Client: Which surface of the target does the binder cover?

Consultant: A mostly helical face of a HEPN domain-containing protein from a candidate division KSB1 bacterium, with nonpolar patches among basic side chains. The structures and binding effects here are a computer model's estimates, not measurements.

Client: These are the sequences.

Target: MTRKQKEVVGHRLARARETLAAAKVLEDRHFHFSAINRLYYACFYAVTALLASQGLASSKHSGVLALFNRHFVKTGIVSKRLGKFFGDLFDTRHEGDYTDFATFTSEELTELHESAVNFVEEISRIIAAKSR

Starting minibinder, 63 residues: MEGMTERELVRYFGLEDIDKEIAALEAAAEAAEDPEDREDYLDDARKARISGRDIREIIEKMQ

This is the structural model for those sequences.
Amino acid sequence: MTRKQKEVVGHRLARARETLAAAKVLEDRHFHFSAINRLYYACFYAVTALLASQGLASSKHSGVLALFNRHFVKTGIVSKRLGKFFGDLFDTRHEGDYTDFATFTSEELTELHESAVNFVEEISRIIAAKSR
Amino acid sequence: MEGMTERELVRYFGLEDIDKEIAALEAAAEAAEDPEDREDYLDDARKARISGRDIREIIEKMQ
């Protein structure tokens, strides 16, 4: 990675981790829609860090998803399970509004948060492995 | 988080970054050539505004 790539990657991973922490507080305060929204963005920031580590970018969320699937999931660098997780989270964000997300159980949200934490950590590990 | 100032809480939640995200999404919507892209950007901005509102409510209640 170039110096600029390292700076962008580091910034986006840090942003991802901060966003997970904020999502947890929203979950604990029963702001389920906002918690889910921040979980999506945490995963999104991690994916943009992964793309940036390979000199890839898109100004569109759908473009970020397409590049992630093409260059990392389809190639086996990111597991199909993690690829499906982010894709499903992306779709859930598009399909729901604030009222629809209000029906998420606390158990479902806790599981989603744990899955998002795992996703961010696995993306971080893949970035670190490729930098060696 | 108890004992944190309002400014520290704004930083902790990344509220300024959320505000920048909203501005960027609304600008992208304005520049969008494809109506479907425009609607997606505006929908994302709306959802981010809900998150910012909820975070501000949390910060206010901690004061």

Each design is compared with the reference, the best so far. Tell me whether phenylalanine in place of the binder's Tyr41 affects binding.

Consultant: It doesn't appear to in the prediction. Either ring only grazes the target's Ser59 and Lys60, so the hydroxyl seems to contribute little. The starting design remains the reference.

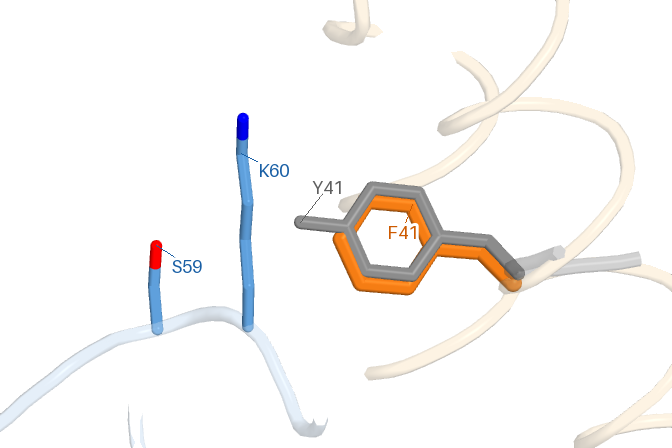
Phenylalanine in place of binder Tyr41 near target Ser59 and Lys60, with the old side chain gray, the new one orange and target residues blue. These views use one predicted model apiece and draw its polar contacts as dashes; the description keeps to bonds found in a majority of the models.

Client: If we put lysine in place of the binder's Gly14, do we lose affinity?

Consultant: Yes, predicted affinity falls. This loop glycine lies lightly against the target's Arg15. Lysine forms a salt bridge with the target's Glu18, but the binder's Asp17 loses its own with Arg15, possibly a poor trade. We keep glycine.

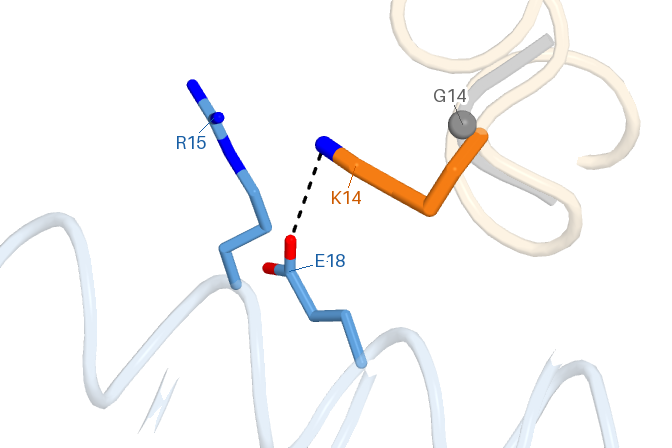
Lysine in place of binder Gly14, with target Arg15 and Glu18.

Client: Weaker or stronger: the binder with phenylalanine in place of Tyr12 and glutamate in place of Asp19?

Consultant: Stronger, by prediction, and this becomes the reference. In the first helix, tyrosine only brushes the target's Ala21 and Val25, whereas phenylalanine settles against both and Ala22. Position 19 has no lasting target contact either way. A better nonpolar fit is a plausible cause, but neither mutation is tested alone.

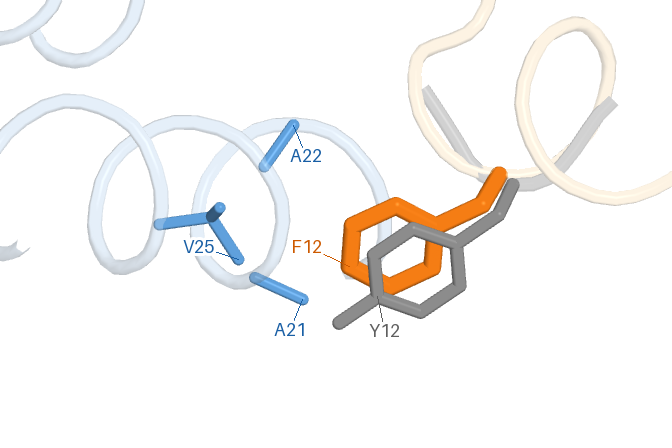
Phenylalanine in place of binder Tyr12, with target Ala21, Ala22 and Val25.

Client: Tell me whether tyrosine in place of the binder's Met1, with aspartate in place of its Glu21, affects binding.

Consultant: It seems to: predicted binding weakens greatly, so both are dropped. Tyrosine touches the target's Val25, as methionine does. In the second helix, glutamate rests against the target's Tyr41 and hydrogen-bonds to it; the shorter aspartate engages the target's Arg15 and Tyr45 instead. Lost reach may matter, though either mutation could be responsible.

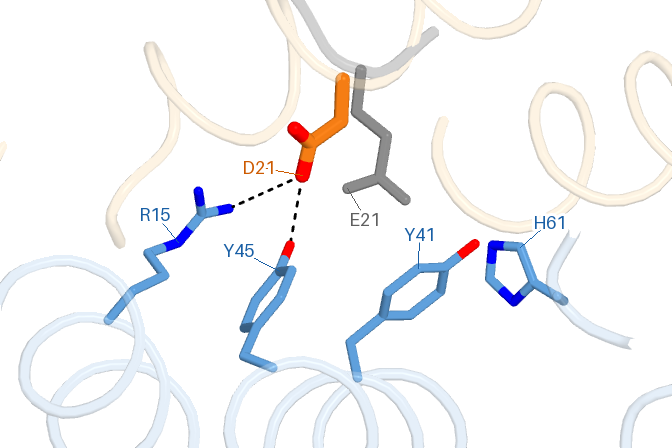
Aspartate in place of binder Glu21, with target Arg15, Tyr41, Tyr45 and His61.

Client: If we put methionine in place of the binder's Phe12 and leucine in place of its Asp44, do we lose affinity?

Consultant: Yes, predicted affinity falls steeply. Methionine keeps the target's Ala21 but gives up Ala22 and Val25. In the third helix, leucine lies against the target's Arg93 and His94 but cannot replace aspartate's salt bridge to Arg93. Either loss could matter, and the reference stands.

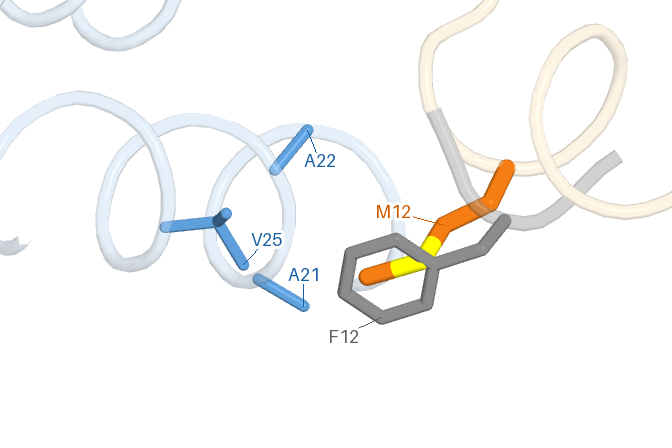
Methionine in place of binder Phe12, with target Ala21, Ala22 and Val25.

Client: Weaker or stronger: the binder with isoleucine in place of Asp17?

Consultant: Much weaker in the model, so aspartate stays. Its salt bridge to the target's Arg15 disappears, and isoleucine meets the target's Glu18 instead. The binder shifts, and its Phe12 leaves the target's Ala21 and Ala22. That charge pair probably helps hold the binder in position.

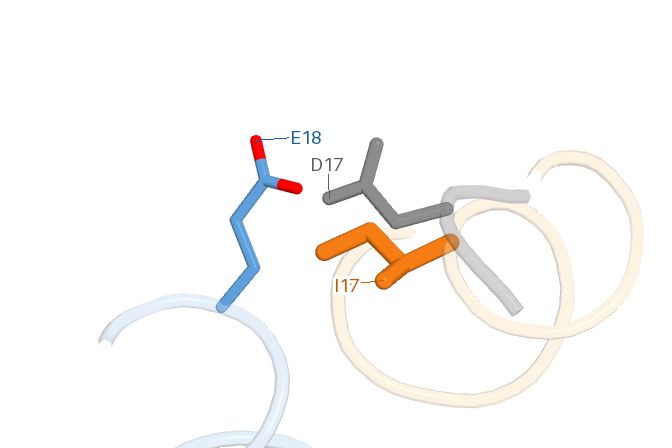
Isoleucine in place of binder Asp17 near target Glu18, with the old binder overlaid on the new pose.

Client: Tell me whether leucine in place of the binder's Ile58 affects binding.

Consultant: The model suggests it doesn't. Late in the third helix, isoleucine touches the target's Leu26, Arg29 and Phe31, and leucine keeps Arg29 and Phe31. Either nonpolar shape seems adequate, so the reference is unchanged.

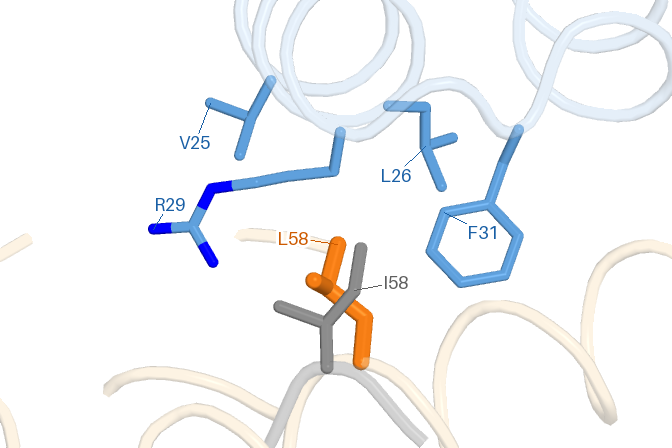
Leucine in place of binder Ile58, with target Val25, Leu26, Arg29 and Phe31.

Client: If we put tryptophan in place of the binder's Asp54, do we lose affinity?

Consultant: No, the predicted gain is large, and this is the new reference. Aspartate sits by the target's Phe31 and hydrogen-bonds to its Ser34. Tryptophan instead lies against the target's Phe33 and Tyr98, where its broad ring can presumably bury aromatic surface. The pose also shifts, bringing the binder's Phe13 to the target's Leu26 and the binder's Asp40 to the target's Lys60, so some benefit may be indirect.

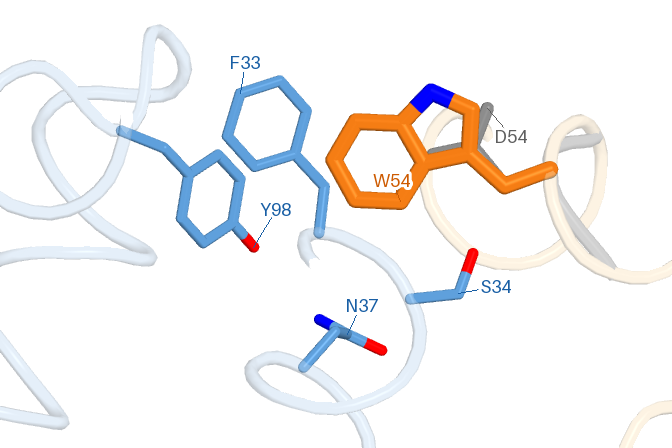
Tryptophan in place of binder Asp54, with target Phe33, Ser34, Asn37 and Tyr98 and the old binder overlaid on the new pose.

Client: Weaker or stronger: the binder with tryptophan in place of Phe13?

Consultant: Far weaker, as modelled. Both rings touch the target's Ala22, Val25 and Leu26, so the local contacts don't explain it. The binder's Ile55 does lose the target's Arg38, and perhaps the bulkier ring disturbs the fit. Phenylalanine stays.

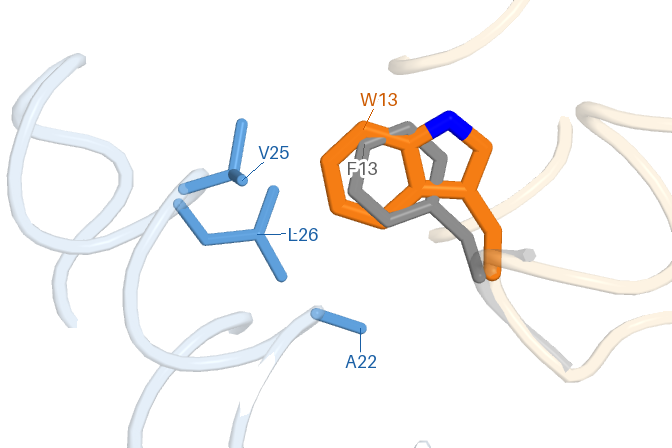
Tryptophan in place of binder Phe13, with target Ala22, Val25 and Leu26.

Client: Tell me whether valine in place of the binder's Glu2 affects binding.

Consultant: No clear change is predicted. Glutamate forms a salt bridge with the target's Arg29, while valine finds no steady partner. A charge pair from a terminal loop may be too mobile to be worth much. We keep the reference.

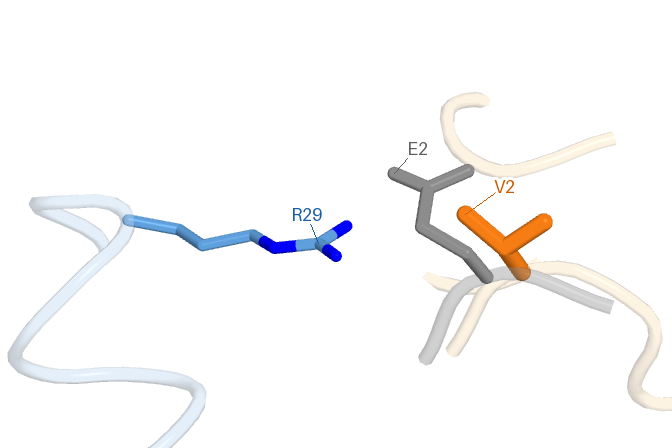
Valine in place of binder Glu2, with target Arg29.

Client: If we put aspartate in place of the binder's Glu21 and proline in place of its Asp44, do we lose affinity?

Consultant: Yes, predicted affinity drops sharply, and neither is kept. In the reference, Glu21 hydrogen-bonds to the target's Tyr41 and His61, while Asp44 engages the target's Arg93 and His61 backbone. The mutant docks differently, with aspartate at the target's Asn37 and Arg93 and proline at its Phe33. Proline tends to disrupt helices, but the two effects cannot be separated.

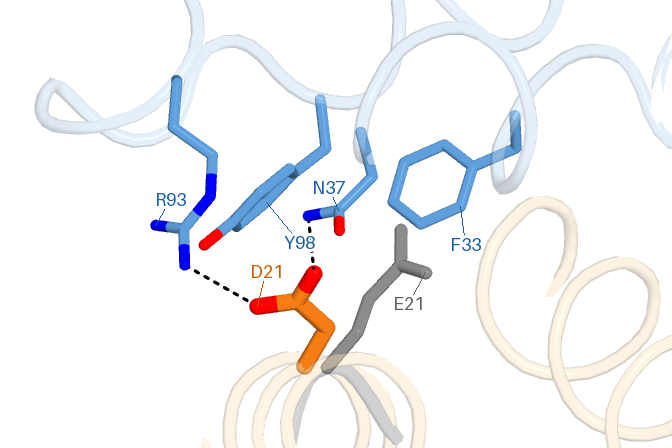
Aspartate in place of binder Glu21, with target Phe33, Asn37, Arg93 and Tyr98 and the old binder overlaid on the new pose.

Client: Weaker or stronger: the binder with aspartate in place of Ile55?

Consultant: Much weaker by prediction, so it is set aside. Isoleucine leans on the target's Arg38, and aspartate forms a salt bridge with it. Yet the binder's Phe13 loses the target's Val25, and its Glu21 no longer rests against the target's Tyr41. Stripping water from a charge here may cost more than the bridge repays.

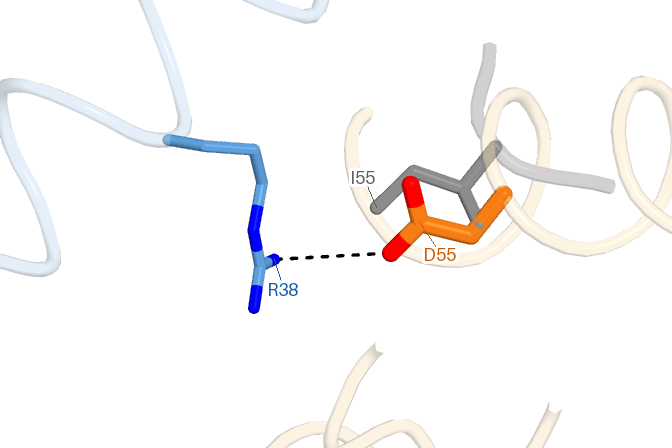
Aspartate in place of binder Ile55, with target Arg38.

Client: Tell me whether phenylalanine in place of the binder's Tyr41 affects binding in the current reference.

Consultant: It isn't predicted to. Tyrosine now hydrogen-bonds to the target's Ser59 and rests against Ser59 and Lys60. Phenylalanine keeps the ring contacts, so the hydrogen bond looks dispensable. The reference stands.

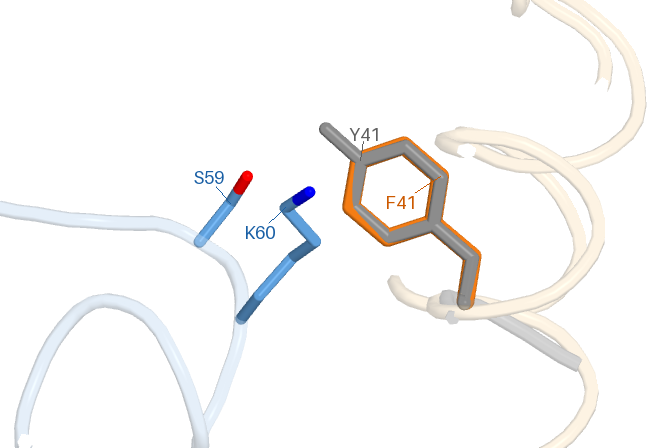
Phenylalanine in place of binder Tyr41, with target Ser59 and Lys60.

Client: If we put asparagine in place of the binder's Asp44, do we lose affinity?

Consultant: Yes, modelled affinity falls. Asparagine still touches the target's His61 but loses the hydrogen bond to its backbone, and the salt bridge to the target's Arg93 becomes a plain hydrogen bond. The binder's Asp40 also loses its bridge to the target's Lys60. With the shape so similar, charge probably matters, and aspartate stays.

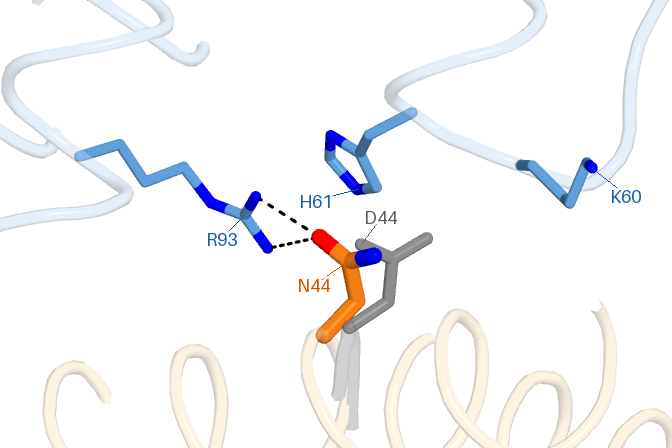
Asparagine in place of binder Asp44, with target Lys60, His61 and Arg93.

Client: Weaker or stronger: the binder with tryptophan in place of Leu25 and serine in place of Asp37?

Consultant: Far weaker in the prediction, so both are dropped. Leucine just skims the target's Ser59; tryptophan hydrogen-bonds to that residue's backbone and presses against the target's His61. The binder's Glu21 loses the target's Tyr41 and His61, perhaps through crowding. Serine also forfeits aspartate's salt bridge to the target's Lys60, so the cause is uncertain.

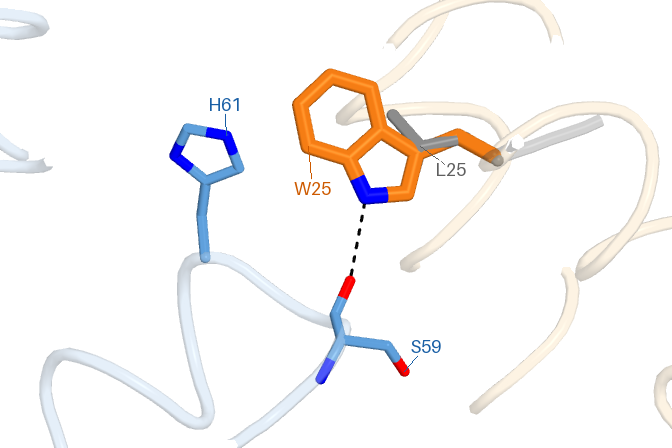
Tryptophan in place of binder Leu25, with target Ser59 and His61.

Client: Tell me whether glutamate in place of the binder's Ile18 affects binding.

Consultant: It doesn't appear to in the model. A faint contact with the target's Arg38 becomes a salt bridge, but the binder's Lys47 and Ser51 lose hydrogen bonds to the target's His94 and Asn37, respectively. Gains and losses may cancel, and isoleucine stays.

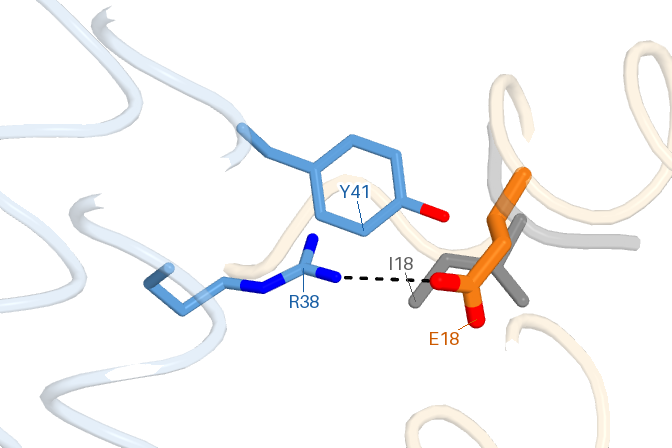
Glutamate in place of binder Ile18, with target Arg38 and Tyr41.

Client: If we put lysine in place of the binder's Glu21, do we lose affinity?

Consultant: Yes, the computed loss is large. The hydrogen bonds to the target's Tyr41 and His61 vanish, and lysine finds no lasting partner. The binder's Trp54 also leaves the target's Tyr98. The site seems to need a hydrogen-bond acceptor, which charged lysine cannot supply. Glutamate stays.

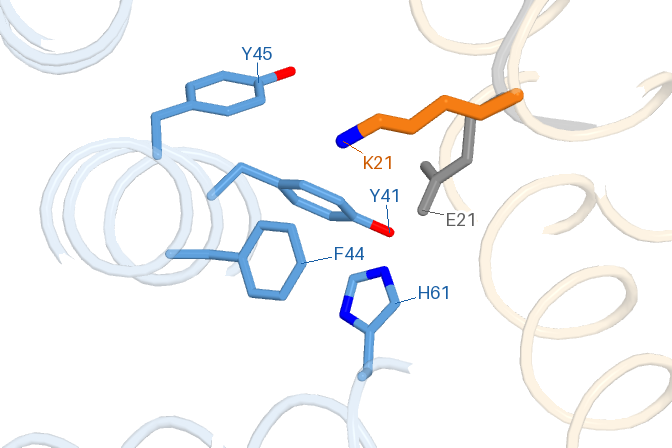
Lysine in place of binder Glu21, with target Tyr41, Phe44, Tyr45 and His61.

Client: Weaker or stronger: the binder with leucine in place of Ile55?

Consultant: Stronger, as predicted, and it becomes the reference. Isoleucine rests against the target's Arg38, whereas leucine only brushes Leu26, Ser34 and Arg38, which hardly explains a gain. However, the binder's Ile18 now meets the target's Arg38, and its Ile50 the target's Phe33. Leucine may let other residues settle while keeping the position nonpolar.

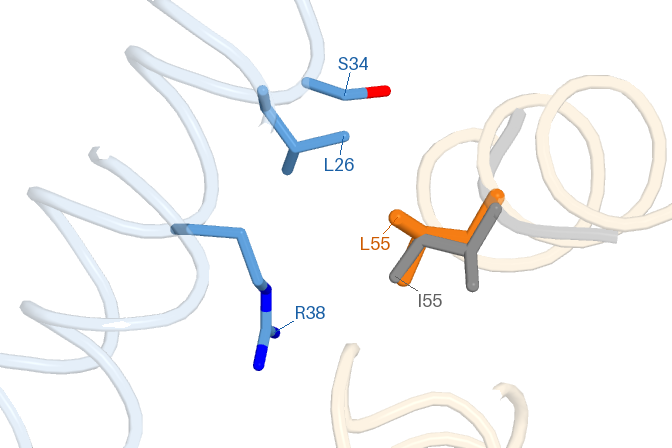
Leucine in place of binder Ile55, with target Leu26, Ser34 and Arg38.

Client: Tell me whether lysine in place of the binder's Glu21 affects binding in this reference.

Consultant: It seems to: predicted binding weakens greatly. Lysine again loses the target's Tyr41 and His61 without finding another partner, and the binder's Ile18 and Ile50 lose the contacts they just gained. The need for glutamate appears to persist, and the reference stands.

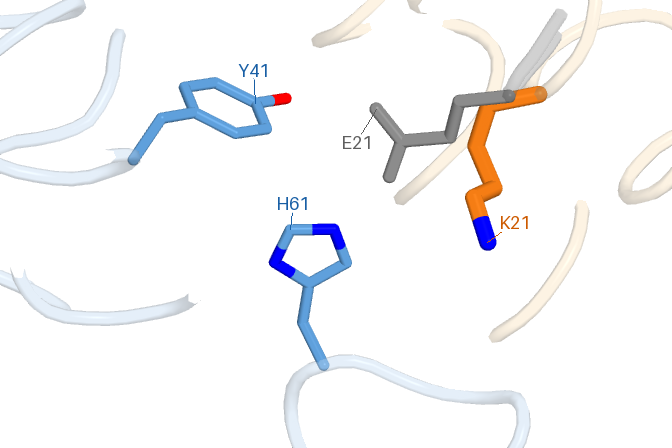
Lysine in place of binder Glu21, with target Tyr41 and His61.

Client: Which design is best overall?

Consultant: The one with phenylalanine in place of Tyr12, glutamate in place of Asp19, tryptophan in place of Asp54 and leucine in place of Ile55. It is predicted to bind far better than the start, with a confidently modelled interface.

Final sequence: MEGMTERELVRFFGLEDIEKEIAALEAAAEAAEDPEDREDYLDDARKARISGRWLREIIEKMQ

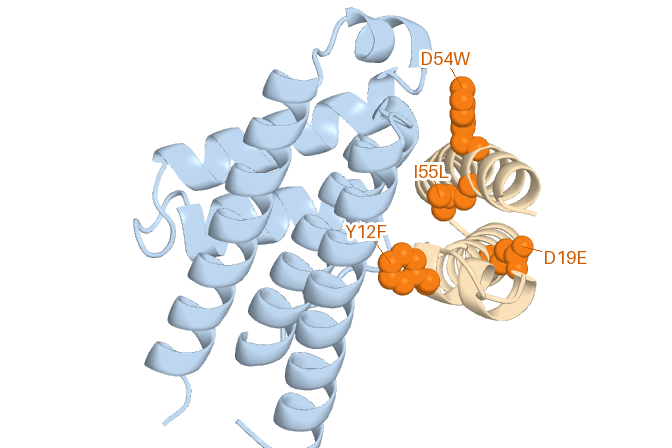
The final complex, with the target pale blue, the binder pale orange and side chains that differ from the start as orange spheres.

Client: What does this target want from a binder?

Consultant: The predictions favor nonpolar contacts supported by well-placed acids. Tryptophan at binder position 54 covers the target's Phe33 and Tyr98. Phenylalanines at 12 and 13 cover the target's Ala22, Val25 and Leu26, although the gain at 12 is never isolated. Position 55 does best with leucine among the residues tried, and 58 accepts leucine or isoleucine.

Among the binder's acids, Asp17 pairs with the target's Arg15, Glu21 reaches the target's Tyr41 and His61, and Asp44 engages the target's Arg93 and His61. Binder positions 2, 18 and 41 tolerate the substitutions tried.

The predictions argue against removing those acids, or giving the binder tryptophan at 13, lysine at 14 or aspartate at 55. Even on this basic surface, a new salt bridge is no assurance of better predicted binding, especially when existing contacts are lost with it.